# Design review: a nanobody against a Fic family protein

The starting design was a 120-residue nanobody (VHH), modelled on a Fic family protein from Pseudomonadota, possibly a single domain of it. Nothing was tested at the bench: all structures and effects on binding are model predictions.

Target: MREAGDTDQVSDQVKMLLEAIGNSELSGSELMNALGFSHRPTFRANYLNPAMESGWLDRTQPGSPRSPTQRYRLSEKARIWLQTRNEA

Starting nanobody: QVKLQQSGGGLVQPGGSLRLSCAASESISNSYFRGWYRQAPGNQRELVATIFRSGFIVYADSVKGRFTISRDNAKNTVYLQMNNLEPGDTAVYYCNLVKPVSRRGADVYWGQGTQVTVSS

Folding the sequences together gives this model.
């Protein structure tokens, strides 16, 4: 059960990813290090995959999802969201 | 390279308070973000609190209302005020500092760790 209306804003987990990435491109390992996670499956399940599925992040190599050089960057939606937040 | 020196910590009774400090070896600004993490034996390192460059603060649910993160850029220091401590807060606490780079990657620095033990 989710709380309607009150949670149509960006979750704290998504905000953490957006703030950590900013204008950069970070690998999954770099994100985990920056945010202090040590268990990759948990990080992927609770942070990375939900953010990807909701359109907040893009892969730099979308045609090669398992590439060892894969990095993540903010989507256009995420950049707009972060920009308007900072302008407030 | 930036070095982080932690201080504070120790043994405290349940309900007590402690203040942790983490001082950086170079000048830091709001463009960096920094946080506190903890790790108990046999567990994963977990987020306790982070203050991001925009001033956005995240706390773990387990510490909300009891812990407060703050920063003092004049002293290159981040603090964690821990009130109403519980035995479940027992862990080694680590600070970090994240220095974003313009395109690829970020520089991440970790403090040496500080033991906090909450027991009667």
């Amino acid at each position: 059960m989710r709380e309607a209306g009150d949670t149509d804003q960006v979750s704290d987990q998504v905000k953490m990813l957006l703030e950590a990435i900013g204008n950069s491109e970070l690998s999954g390992s770099e994100l985990m290090n920056a945010l202090g996670f040590s268990h990759r499956p948990t990080f992927r399940a609770n942070y990375l995959n939900p953010a990807m599925e909701s359109g907040w992040l893009d892969r730099t190599q979308p045609g090669s999802p398992r590439s060892p050089t894969q990095r993540y960057r903010l989507s256009e939606k995420a950049r707009i969201w972060l920009q308007t937040r900072n302008e407030a | 390279q930036v070095k982080l020196q932690q201080s504070g910590g120790g043994l405290v009774q349940p309900g007590g308070s402690l203040r942790l400090s983490c001082a950086a070896s170079e000048s830091i600004s709001n463009s960096y973000f920094r946080g506190w993490y903890r790790q108990a034996p046999g567990n994963q390192r977990e987020l306790v609190a982070t203050i991001f460059r925009s001033g956005f603060i995240v706390y773990a649910d387990s510490v909300k209302g009891r812990f407060t993160i703050s920063r003092d850029n004049a002293k290159n220091t981040v603090y964690l005020q821990m009130n109403n401590l519980e035995p479940g807060d027992t862990a080694v606490y680590y600070c970090n500092l994240v220095k974003p780079v313009s395109r690829r990657g970020a520089d991440v620095y970790w403090g040496q760790g500080t033991q906090v033990t909450v027991s009667s």

Residues are numbered sequentially along each chain, not by an antibody scheme. Mutations are always in the binder, and the parent sequence is the best design up to that point.

CDR2 lay along one target helix, with F52 against target M16 and E19, F56 against D12 and K15, and V58 against M16. Binder S54 hydrogen-bonded to E19, and F33 in CDR1 touched A20 on the same helix.

A second target helix offered N33, A34 and L35 to the binder's Y37, F52, N96, V98 and V108. On the target loop between the helices, E25 formed salt bridges with R103 and R104 of CDR3 and backbone hydrogen bonds with R103 and G105.

## 1. F52L

With F52L, the complex was predicted to be more loosely bound. The CDR2 phenylalanine had spanned target M16, E19 and L35, linking both helices. Leucine may have been too small for that span, but the variant gave no reliable pose to inspect.

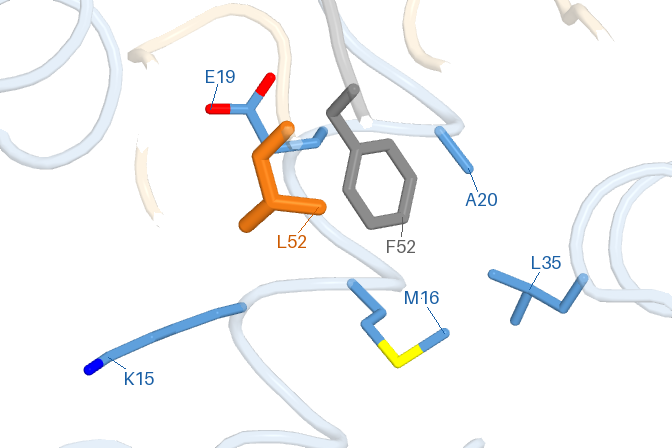
F52L near target M16, E19 and L35, with the old side chain gray, the new one orange and target residues blue. In every panel, a dashed line is a polar contact in that particular model; the discussion ignores those that don't recur across predictions.

## 2. V108G

Versus the parent sequence, V108G was predicted to bind far worse. This CDR3 valine had rested against target N33 and A34. Glycine removes that surface and loosens the backbone, and either could have mattered, since the binder could not be placed with confidence.

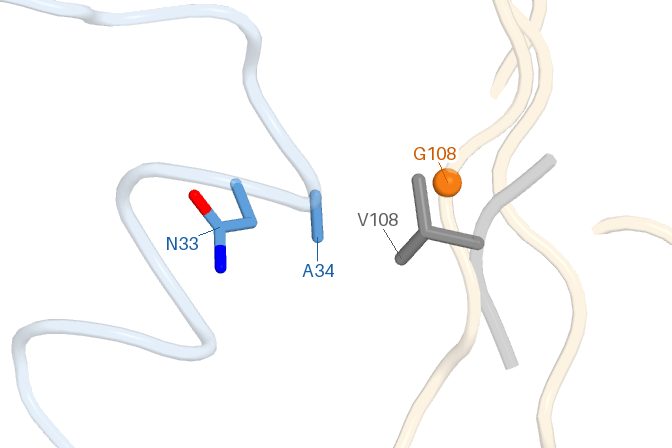
V108G beside target N33 and A34.

## 3. Y32R/F33V

The binder bearing Y32R/F33V was modelled to engage the target far more tightly than its parent, and both CDR1 mutations were carried forward.

Y32 had made no lasting contact. R32 lay against target I21 and hydrogen-bonded to S24 and the backbone of A20 and I21. Arginine plausibly suited this spot because exposed carbonyls at a helix end welcome a positively charged donor. The smaller V33 kept the contact with target A20 and added L35. Neither mutation was tested alone, so the credit belongs to the pair.

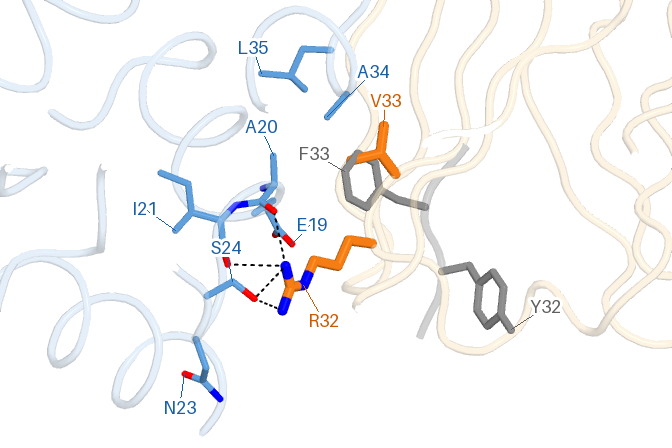
Y32R/F33V among target A20, I21, S24 and L35.

## 4. F52L/R103G

Predicted binding deteriorated with F52L/R103G. Binder L52 touched target K15, M16 and E19 but no longer reached L35. In CDR3, G103 kept the backbone hydrogen bond to target E25 and added one to S24, but gave up the salt bridge. That loss may have outweighed relief from the nearby positive charge of target R73, although the two mutations' effects could not be separated.

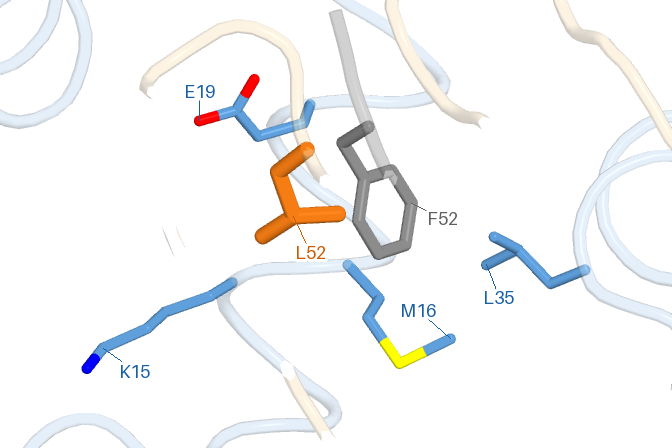
F52L with target K15, M16, E19 and L35.

## 5. V98I/V108M

V98I/V108M was flagged for a large drop in predicted affinity. Both CDR3 valines had sat against target A34, with V108 also meeting N33. Larger side chains may have crowded this close approach to the helix, but no dependable pose emerged to show it.

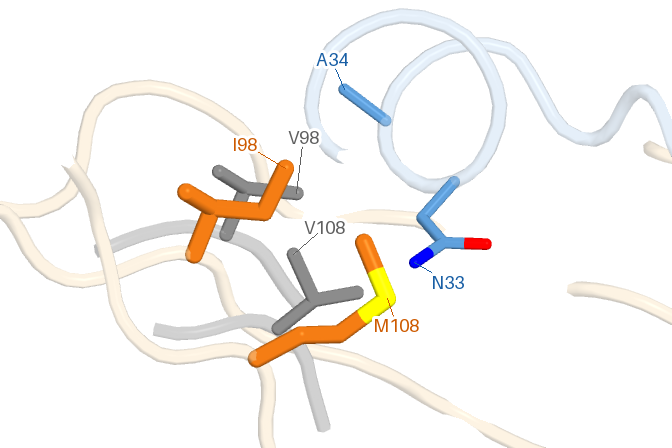
V98I/V108M facing target N33 and A34.

## 6. V98W

For V98W, the model indicated impaired binding. Tryptophan kept valine's contact with target A34 and reached L26 as well. However, binder N96 lost its hydrogen bond to the A34 backbone, V108 left A34, and G105 lost its backbone bond to E25. The bulky ring apparently gained its contact by displacing its neighbours.

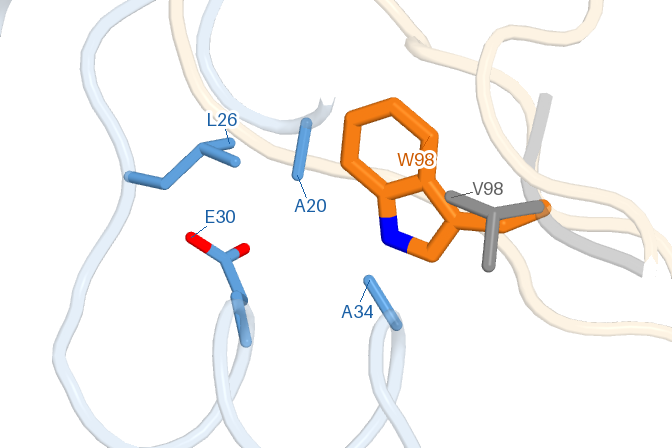
V98W near target L26 and A34.

## 7. F52L

With F52L alone, now alongside R32 and V33, the complex again appeared more loosely bound in the model. Leucine exchanged target L35 for K15, and binder V33 also lost L35. New contacts formed with target M16 and E19, while binder R104 lost packing against E25 and R71. This suggested that the phenyl ring helped to seat the binder across both helices.

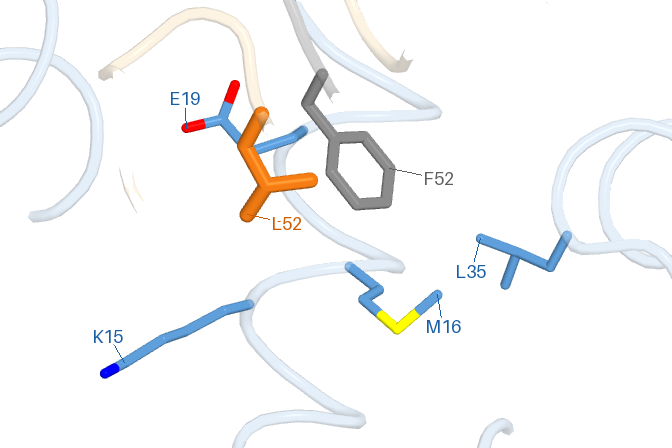
F52L beside target K15, M16, E19 and L35.

## 8. V98H/S102T

V98H/S102T was predicted to bind worse than the parent sequence. H98 added target A20 to the A34 contact, but put a polar ring against two nonpolar methyl groups. Nearby in CDR3, S102 had made a backbone hydrogen bond with target S24, which T102 only grazed. Either change could have been responsible.

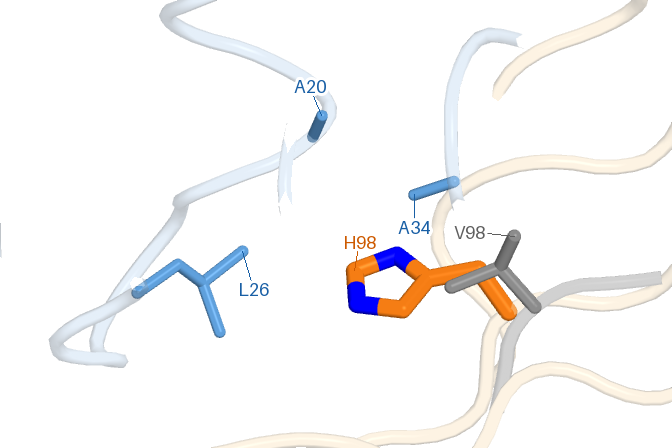
V98H near target A20 and A34.

## 9. R103K/G105A

The binder bearing R103K/G105A was expected to engage the target about as tightly as its parent, which was retained. Lysine preserved the salt bridge, packing and backbone bond with target E25, without arginine's close approach to R73. A105 lost glycine's backbone bond to E25 and only brushed the loop. Both mutations may have been neutral, or a small gain may have offset a small loss.

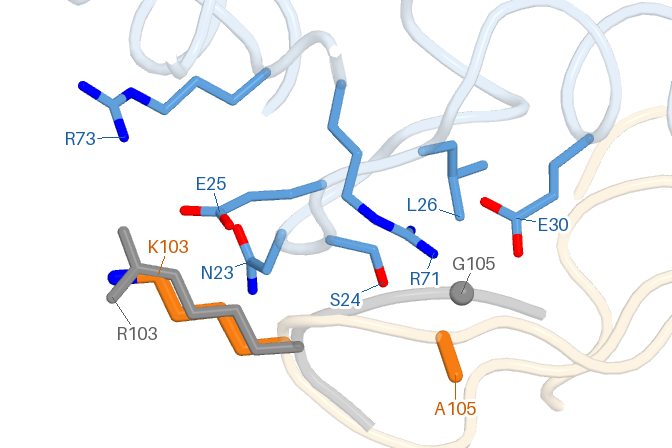
R103K/G105A around target S24, E25, L26 and R73.

## 10. A106I

Predicted binding improved with A106I, and this variant became the parent sequence. The CDR3 alanine had scarcely reached target L26 and E30. Isoleucine nestled against both and against A34, probably filling a partly hydrophobic space between the loop and the second helix.

Binder F56 also gained target M16. The improvement came even though binder V33 and Y37 lost their contacts with L35, including the hydrogen bond from Y37.

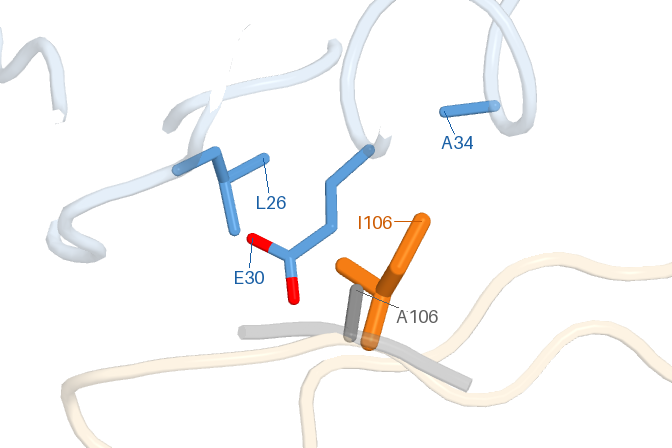
A106I against target L26, E30 and A34.

## 11. V33G/F56D

V33G/F56D brought a large fall in predicted affinity. Glycine gave up valine's contact with target A20. Aspartate replaced a ring that had covered target D12, K15 and M16, and although it formed a salt bridge with R85, it sat close to the negative E19. Lost nonpolar surface and charge repulsion were both plausible causes.

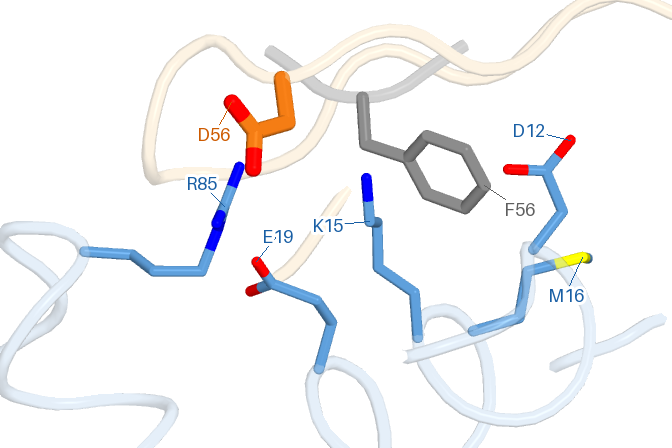
F56D among target D12, K15, M16, E19 and R85.

## 12. R32I

The model indicated weaker binding for R32I. In the parent, arginine had lain against target A20 and I21 and hydrogen-bonded to their backbone and to N23 and S24. Isoleucine, whose side chain cannot form such bonds, kept only the A20 contact, and binder V33 lost its own. This single mutation supported a real role for the polar network at the helix end.

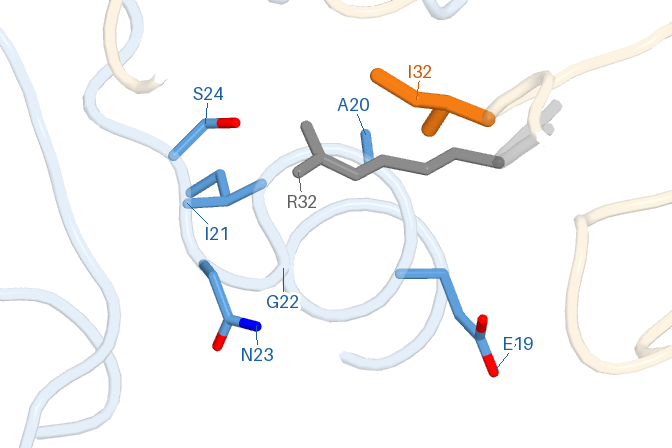
R32I near target A20, I21, N23 and S24.

## 13. R53K/S54N

With R53K/S54N in CDR2, the modelled complex seemed more loosely bound. R53 had only skimmed target E19, and lysine made no consistent contact. N54 kept serine's hydrogen bond to E19 and added one to target N86. Elsewhere, hydrogen bonds returned at binder Y37 and N96, while F56 lost target M16 and R104 left R71. These mixed changes did not clearly explain the result.

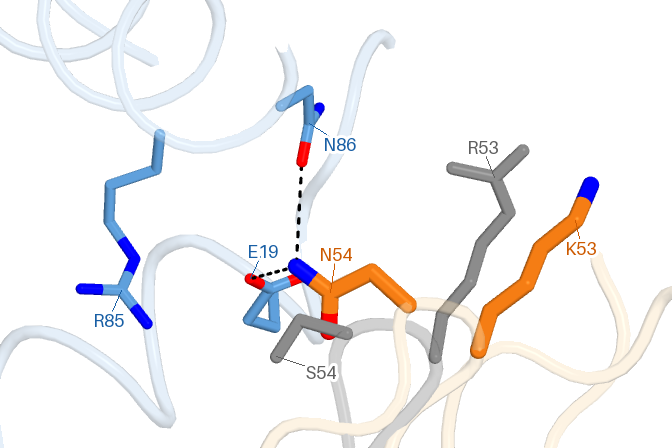
R53K/S54N near target E19, R85 and N86.

## 14. P100V/R104S

Against the parent sequence, P100V/R104S was predicted to bind worse. Position 100 stayed at the edge of target S24, although removing proline may have relaxed CDR3. S104 made a backbone hydrogen bond with target R71 but gave up arginine's packing there and its salt bridge to E25. Binder I106 also lost target A34. Escaping the like charge of R71 apparently did not compensate.

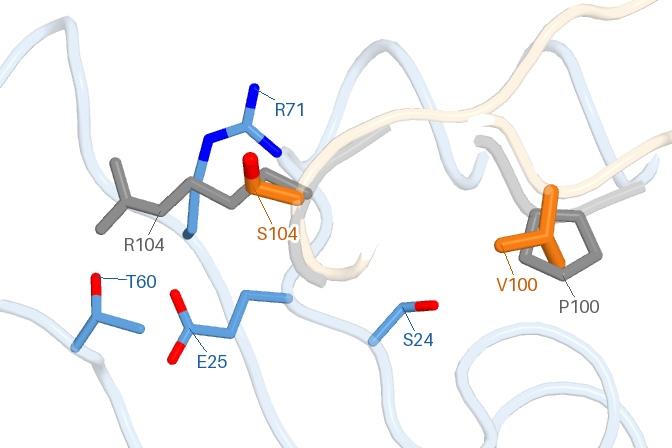
P100V/R104S near target S24, E25 and R71.

## 15. F52L/F56L

The binder bearing F52L/F56L was modelled to engage the target far less tightly than its parent. L52 touched only target K15 and E19, and L56 only K15, so neither covered M16, and the contacts with L35 and D12 went too. The drop was larger than for F52L on earlier parents, suggesting that both broad rings were useful along this helix.

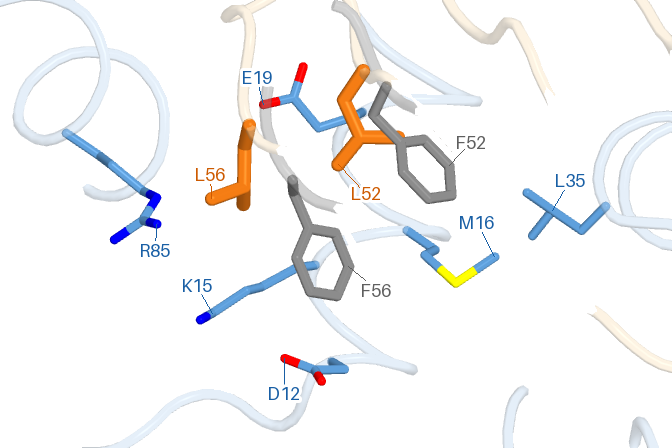
F52L/F56L along target D12, K15, M16, E19 and L35.

## 16. R32K/V108Y

Predicted binding deteriorated sharply with R32K/V108Y. Lysine kept the hydrogen bonds to target A20, I21 and S24, but lost arginine's packing and its bond to N23. Y108 pressed against target N33 and hydrogen-bonded to it, where valine had by now made only slight contact, and binder I106 lost A34. Tyrosine may have pushed CDR3 off the helix, though neither mutation was isolated.

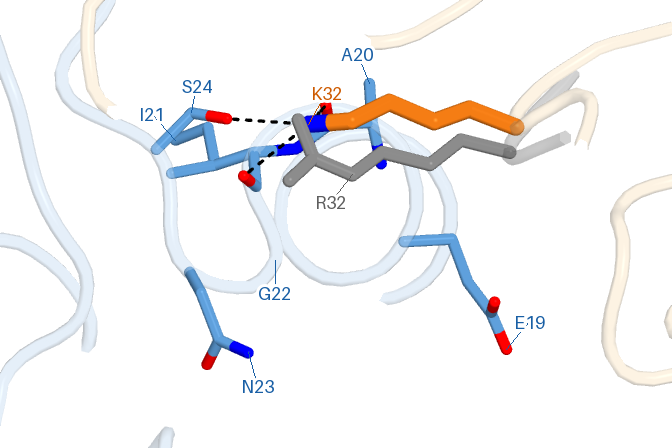
R32K near target A20, I21, N23 and S24.

## 17. I106Y

I106Y was flagged for a large loss of predicted affinity. Tyrosine kept target L26 and hydrogen-bonded to the A20 backbone, but abandoned E30 and A34. Binder R32 also lost its packing against A20. The long, flat ring seemed a poor match for the space that compact isoleucine had filled.

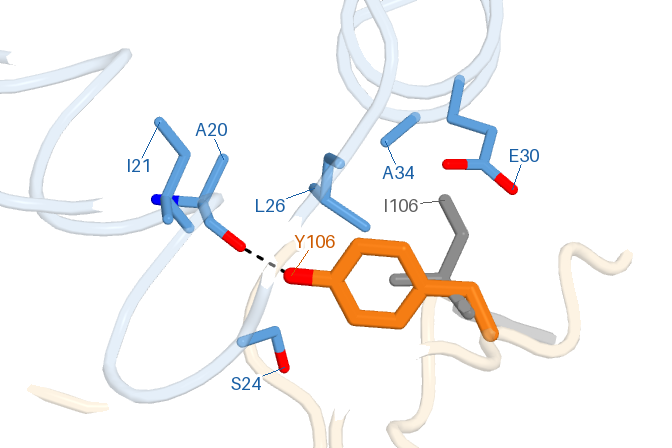
I106Y among target A20, L26, E30 and A34.

## The final design

The best design overall was variant 10, carrying Y32R/F33V/A106I. It was predicted to bind far better than the starting nanobody, with moderate confidence in the modelled interface.

Final sequence: QVKLQQSGGGLVQPGGSLRLSCAASESISNSRVRGWYRQAPGNQRELVATIFRSGFIVYADSVKGRFTISRDNAKNTVYLQMNNLEPGDTAVYYCNLVKPVSRRGIDVYWGQGTQVTVSS

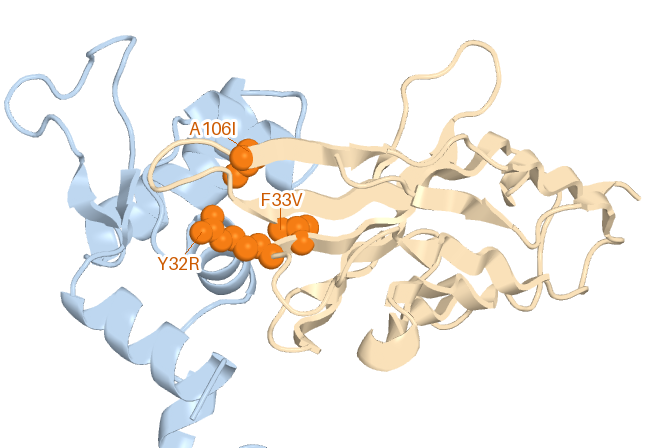
The whole final complex, with the target pale blue, the binder pale orange and side chains that differ from the start as orange spheres.

## What this target wants from a binder

The predictions favored arginine at binder position 32, donating hydrogen bonds where the target's first helix ends, with valine beside it at 33. Along that helix they favored phenylalanines at 52 and 56, covering target M16 and its neighbours, with F52 also reaching L35.

In CDR3, they favored isoleucine at 106 against target L26, E30 and A34, where alanine seemed too small and tyrosine too large. Positive side chains at 103 and 104 suited target E25, and lysine appeared acceptable at 103. Every variant that replaced valine at 98 or 108 fared worse, though several carried a second mutation.

The predictions argued against shrinking the CDR2 rings, adding bulk near target N33 and A34, and probably placing an acid near E19. An extra hydrogen bond was no sure sign of progress: the one from binder Y37 to target L35 returned in several variants predicted to bind worse. The models favored filling unused space while keeping the main contacts on both helices and the loop between them.